Fitting a nanobody to a charged helix on a plasmid stabilization protein

How do you bind a helix that displays a greasy phenylalanine among lysine, arginine and glutamine, with a glutamate and a histidine in the loop just beyond? Covering the ring is favorable, but its polar neighbors give up water when covered and need partners in return. That is the problem posed by this site on a bacterial plasmid stabilization protein, and the binder facing it is a 115-residue nanobody.

The target sequence: MQIRYHKNFEKHFRLLPEKLKQKTKFIIARFIQEPTHSSLRNHPLTGRLKGKRAISVTGNLRIIFEEYNNYVIVLMLDIGTHNQIY

The starting nanobody: QVQLVESGGGLVQAGGSLRLSCAASGFTISTYIIYWYRQAPGKEREWVAAINAYDGLTEYADSVKGRFTISRDNAKNTVYLQMNSLKPEDTAVYYCYVYVGRKYWGQGTQVTVSA

Structure prediction before any mutation:
């Protein structure tokens, strides 16, 4: 798996409190190891975000991403709360 | 072959403590997330705790926070679950779990907490 980070993801990640940065790092490590792990709640998005997917960091904090060729390439597009992303 | 072997289960009174071990072989735990799960009779298997063996960061299910501690010893290729303040509701078979290209489960160790 090759992961690339969009500028929006990097910007919003840097603005997170340190505790949420650490949680996000744990979730990314889990995703790299097992992108389909049930705790990630990995699911496709609809509407304006069709073609993109989400995983959960916390109950409200999510990562938006695209994957290609069965997770060979992953683009981490953004991180934010439900209100910030939708 | 990847293998996980749990040990340290047993019978304990409520309020007591147990320490579970998960000995790993066929891979080196130091770059993996290792998990503890449990399954009570008639219930679905549920997640308990996780550790990233690389940096030592941990996660816990709400039902065990403050009572259980997951740890690792990379030199022994082993993960531990220290269980304190045990309750009858903690009675289950405890499994360790890893994903190394596919899912691997240990055989499980029985923990029984009497009232």
């Amino acid at each position: 798996m090759q992961i690339r980070y969009h500028k929006n993801f990097e910007k919003h990640f840097r603005l997170l409190p340190e505790k949420l940065k650490q949680k996000t790092k744990f979730i990314i490590a889990r995703f790299i190891q097992e992108p389909t792990h049930s705790s990630l709640r990995n699911h496709p998005l609809t509407g304006r975000l069709k073609g993109k997917r989400a995983i959960s960091v916390t109950g409200n904090l999510r990562i938006i991403f695209e994957e290609y060729n069965n997770y060979v390439i992953v683009l981490m597009l953004d991180i934010g709360t439900h209100n910030q992303i939708y | 072959q990847v293998q996980l072997v749990e040990s340290g289960g047993g019978l304990v009174q409520a309020g007591g403590s147990l320490r579970l071990s998960c000995a790993a072989s066929g891979f080196t735990i130091s770059t993996y997330i290792i998990y503890w799960y449990r399954q009570a009779p008639g219930k679905e298997r549920e997640w308990v705790a996780a550790i990233n063996a690389y940096d030592g960061l941990t996660e816990y299910a709400d039902s065990v926070k403050g009572r259980f501690t997951i740890s690792r010893d990379n030199a022994k290729n082993t993960v531990y679950l220290q269980m304190n303040s045990l309750k009858p509701e903690d009675t289950a078979v405890y499994y360790c779990y890893v994903y190394v290209g596919r899912k691997y489960w240990g055989q499980g160790t029985q923990v029984t907490v009497s009232a």

Every structure here is computed rather than measured, as is every judgment of whether a mutation helps, hurts or preserves binding. Residues are numbered sequentially along each chain, without an antibody numbering scheme.

In the starting model, the target's F26 is surrounded by the nanobody's I33, from the CDR1 loop, and A50, N52, L57 and E59, from CDR2. Nanobody tyrosines cover the other end of the site, from target R30 to H37. Each candidate is made from the running best and compared with it.

The first candidate carries Y35->S in CDR1, and honestly, it looks like a big step backward in predicted binding. The tyrosine hydrogen bonds to the target's R30 and rests against its H37. Serine keeps a hydroxyl but is probably too short to reach either partner, and the model no longer places the nanobody with confidence.

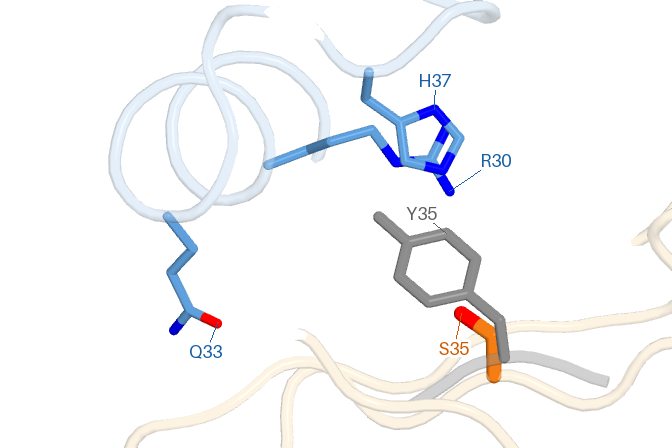
Y35->S, with the old side chain in gray, the new one in orange, and target residues R30, Q33 and H37 in blue. Only one of the repeated predictions is pictured each time, with dashes for its possible hydrogen bonds; some don't hold up in repeat predictions, and the text doesn't count them.

Next is Y99->T in CDR3. The computed verdict: a heavy loss. Y99 lies against the target's Q33 and E34 and makes a backbone hydrogen bond to Q33. With threonine, no reliable binding arrangement emerges, which suggests that a small branched side chain cannot replace the ring's broad surface.

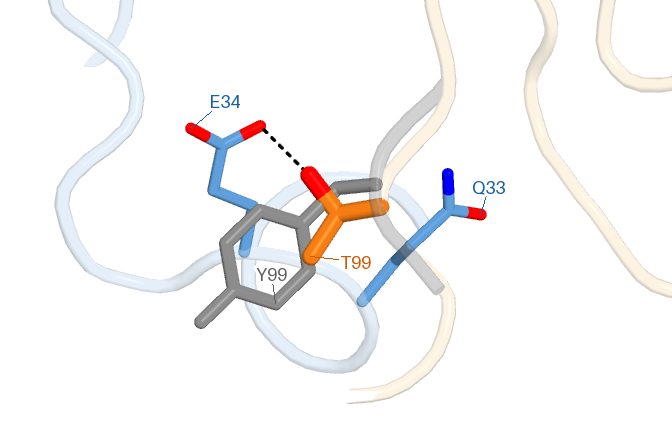
Y99->T beside target residues Q33 and E34.

As a result of E59->T in CDR2, much of the predicted affinity is lost. The glutamate forms salt bridges with the target's K23 and R30 while touching F26. Threonine has neither the charge nor the length for that job, a likely reason the modelled complex becomes uncertain.

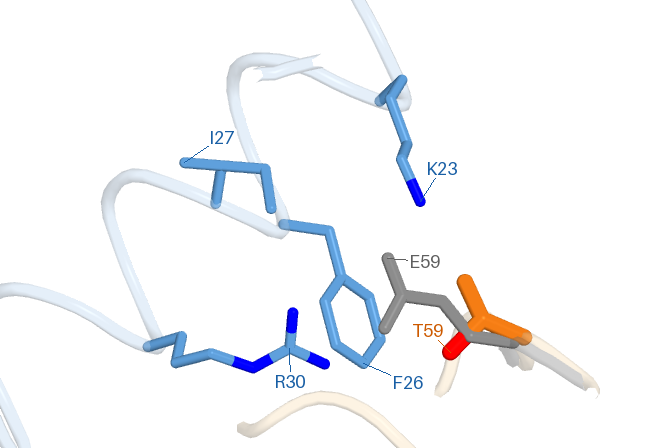
E59->T overlaid on the earlier design's pose, with target residues K23, F26, I27 and R30.

Y97->N in CDR3 yields a binder expected to grip the target far less firmly than the running best. Y97 hydrogen bonds to E34 in the target's loop. Asparagine can donate hydrogen bonds too, but presumably not from so far away, and the candidate has no convincing docked position.

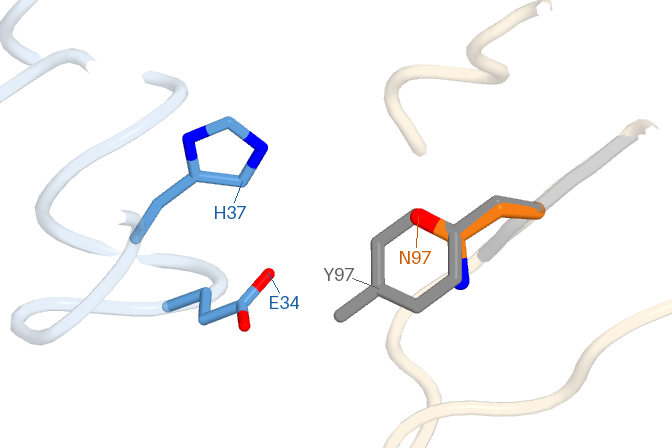
Y97->N overlaid on the earlier design's pose, with target residues E34 and H37.

The thing to know about N52->D in CDR2 is that it sharply weakens the predicted interaction. N52 sits against the target's F26, and aspartate puts a negative charge on nearly the same shape. The resulting structure is too uncertain to read, but stripping water from a carboxylate beside a nonpolar ring is a plausible cost.

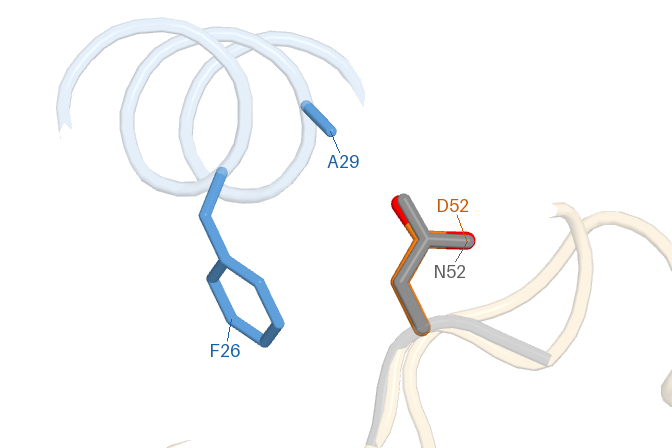
N52->D overlaid on the earlier design's pose, with target residues F26 and A29.

The T58->M mutant, also in CDR2, looks like a major setback in the prediction. T58 only grazes the target's F26, yet with methionine the model cannot settle on a complex. The contacts do not explain this one.

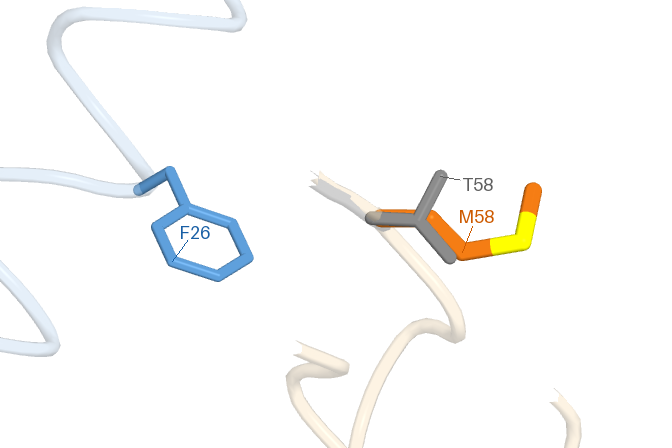
T58->M near target residue F26.

Then comes Y32->K in CDR1. The computed verdict: a gain. The tyrosine leans on the target's Q33, and so does the lysine, whose long hydrocarbon stem can serve as a packing surface. No new salt bridge appears, so the contacts leave the reason open. The K32 design becomes the running best.

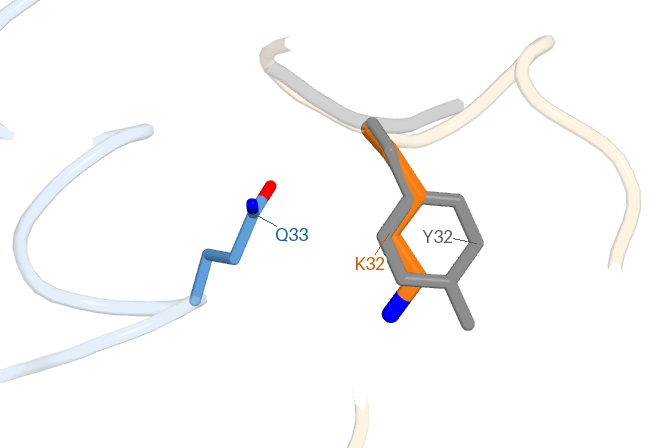
Y32->K beside target residue Q33.

With N52->G, predicted affinity falls steeply. Glycine removes the side chain that meets the target's F26 and can loosen the loop, and the nanobody's placement becomes doubtful. Taken with the aspartate result, this suggests that position 52 needs some bulk without a negative charge.

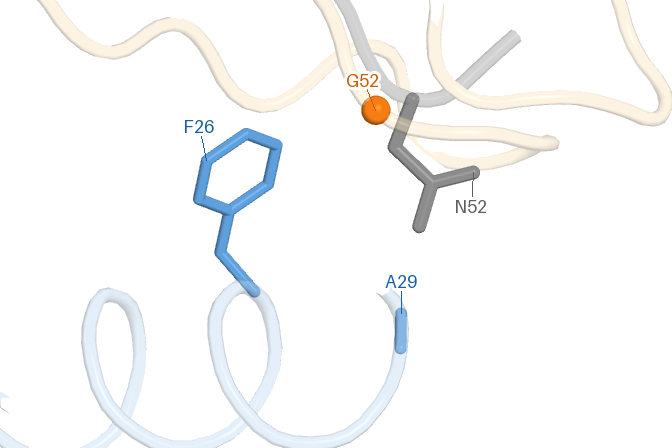
N52->G with target residues F26 and A29.

Y35->D yields a binder predicted to hold the target more firmly than the running best. The tyrosine's hydrogen bond to target R30 becomes a salt bridge, and its contact with H37 goes. Elsewhere, nanobody E59 gives up its own bridge to R30, and nanobody L57 loses touch with F26. The target's K23 and R30 now each have a separate acidic partner. Since serine is also small and fared badly here, charge is the likelier source of the benefit than size. D35 is carried forward with K32.

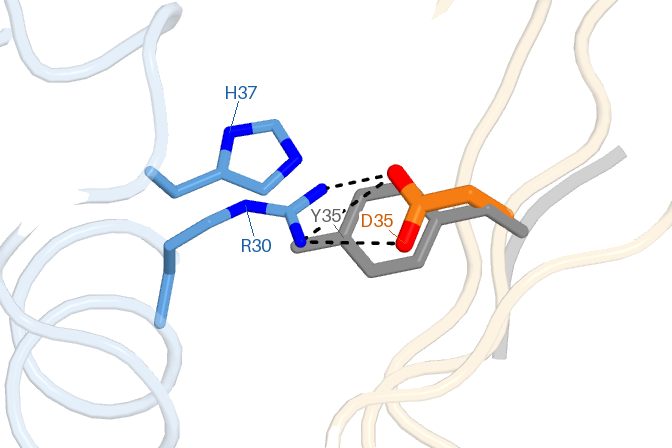
Y35->D with target residues R30 and H37.

The thing to know about K32->Y, which restores the original residue, is that it leaves the predicted interaction about where it was. Either side chain rests on the target's Q33. Lysine's earlier advantage is not evident with D35 present, a reminder that a mutation's value can depend on its background. The running best keeps K32.

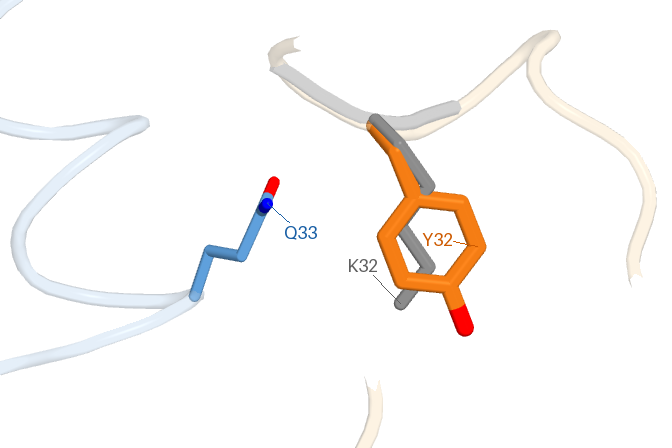
K32->Y beside target residue Q33.

The I51->W mutant in CDR2 honestly looks like a long step backward for modelled binding. I51 has only glancing contact with the target's F26, and the tryptophan version gives no trustworthy complex. This position usually points into a nanobody's core, so the large ring may disturb the loop from behind.

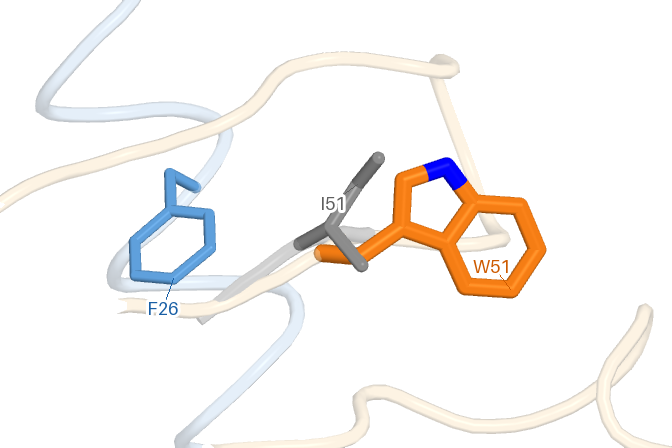
I51->W near target residue F26.

For L57->Y in CDR2, the computed verdict is a gain. In the running best, the leucine touches the target's Q22 but no longer F26. Tyrosine reaches both, although nanobody A50 loses its contact with F26. Setting one aromatic ring against another probably more than pays for that loss. Y57 joins K32 and D35 in the running best.

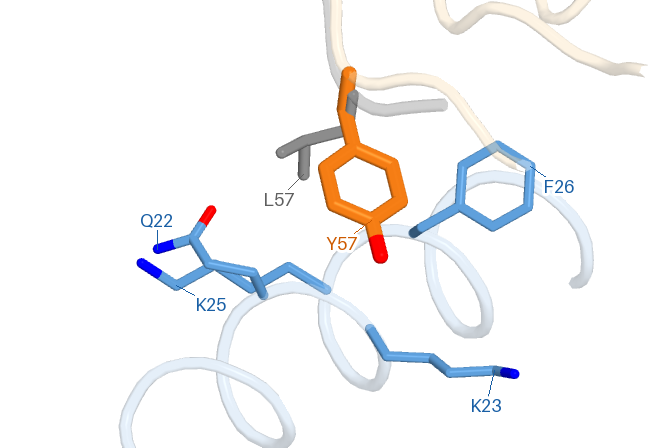
L57->Y with target residues Q22, K23, K25 and F26.

As a result of I33->Y in CDR1, expected affinity drops a long way. I33 sits at the center of the site, nestled against the target's F26, A29 and R30, with a backbone hydrogen bond to Q33. Tyrosine is probably too large for that space, and the model finds no dependable fit.

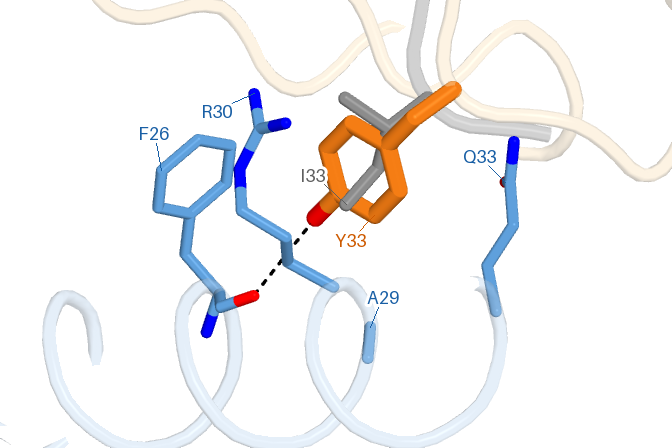
I33->Y with target residues F26, A29, R30 and Q33.

Y97->K yields a binder with a much weaker predicted grip than the running best. The hydrogen bond to the target's E34 turns into a salt bridge, which sounds attractive on paper. But a flexible lysine pays to shed water and hold still, and the failure of asparagine as well suggests that tyrosine's rigid reach matters here.

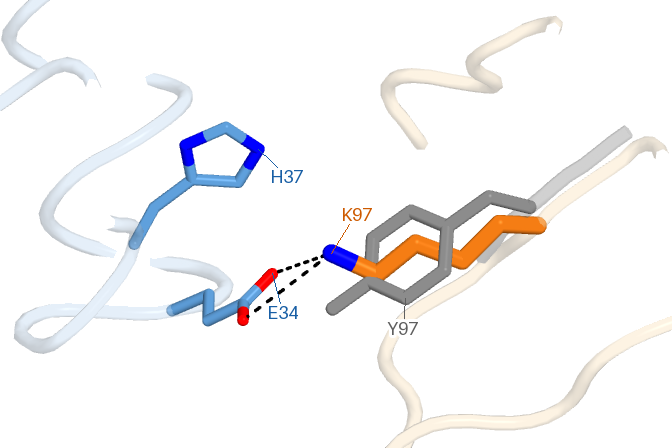
Y97->K with target residues E34 and H37.

What matters about Y99->L is that it greatly weakens the computed interaction. Leucine still touches the target's E34, but both the packing against Q33 and the backbone hydrogen bond to it disappear. As with threonine, the inference is that the flat ring is needed, perhaps partly to hold the backbone in position.

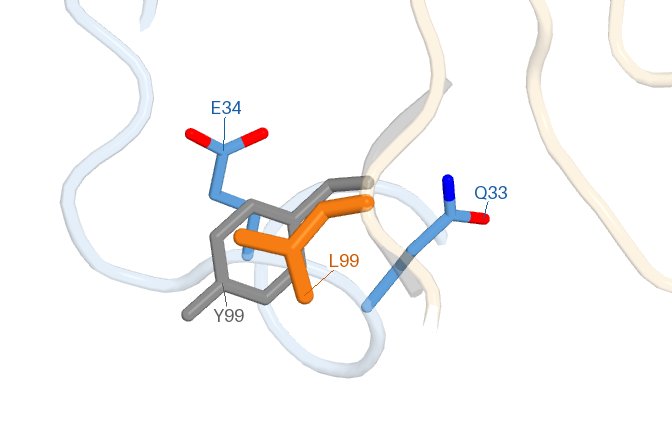
Y99->L beside target residues Q33 and E34.

The I33->L mutant looks like a step backward in the prediction, though a smaller one than I33->Y. Leucine keeps the contacts with target F26, A29 and R30 and the backbone hydrogen bond to Q33, so the list of partners does not explain the loss. Isoleucine branches closer to the backbone and may simply fit more snugly.

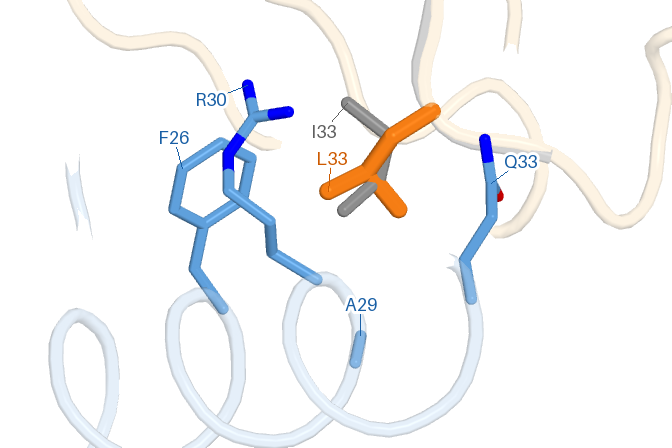
I33->L with target residues F26, A29, R30 and Q33.

At the same position comes I33->K. The computed verdict: a heavy loss. Lysine would bring a positive charge into the spot where isoleucine meets the target's F26 and A29, right beside the positive R30. Burial and repulsion could both explain why no credible complex results.

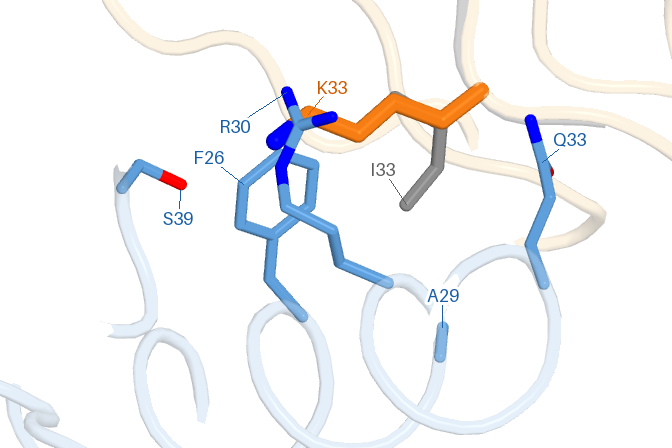
I33->K overlaid on the earlier design's pose, with target residues including F26, A29, R30 and Q33.

The best design overall combines Y32->K, Y35->D and L57->Y. It is predicted to bind far better than the starting nanobody, and its interface is modelled with confidence.

Its sequence: QVQLVESGGGLVQAGGSLRLSCAASGFTISTKIIDWYRQAPGKEREWVAAINAYDGYTEYADSVKGRFTISRDNAKNTVYLQMNSLKPEDTAVYYCYVYVGRKYWGQGTQVTVSA

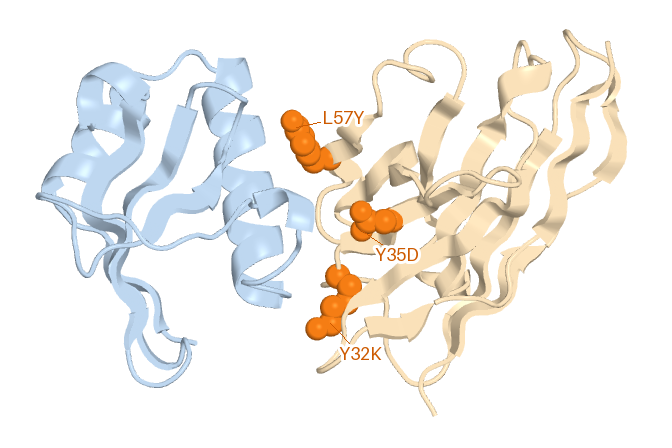
The whole final complex, with the target in pale blue, the nanobody in pale orange and the side chains that differ from the start as orange spheres.

So what does this target want from a binder? Around its F26, the predictions favor a close-fitting, largely uncharged cover: isoleucine at nanobody position 33, a neutral asparagine at 52 and an aromatic ring at 57. For the helix's positive charges they favor acids, with nanobody D35 facing R30 and E59 facing K23. Toward the target's loop they favor tyrosines at 97 and 99, engaging E34 and Q33. Nanobody Y37 hydrogen bonds to target H37 but is untested, while position 32 accepts lysine or tyrosine once D35 is present.

The predictions argue against extra bulk, positive charge or even different branching at 33, serine at 35, aspartate or glycine at 52, losing the acid at 59, and giving up the rings at 97 and 99, even for a salt bridge. They also disfavor the larger side chains tried at 51 and 58, although the original residues there hardly meet the target.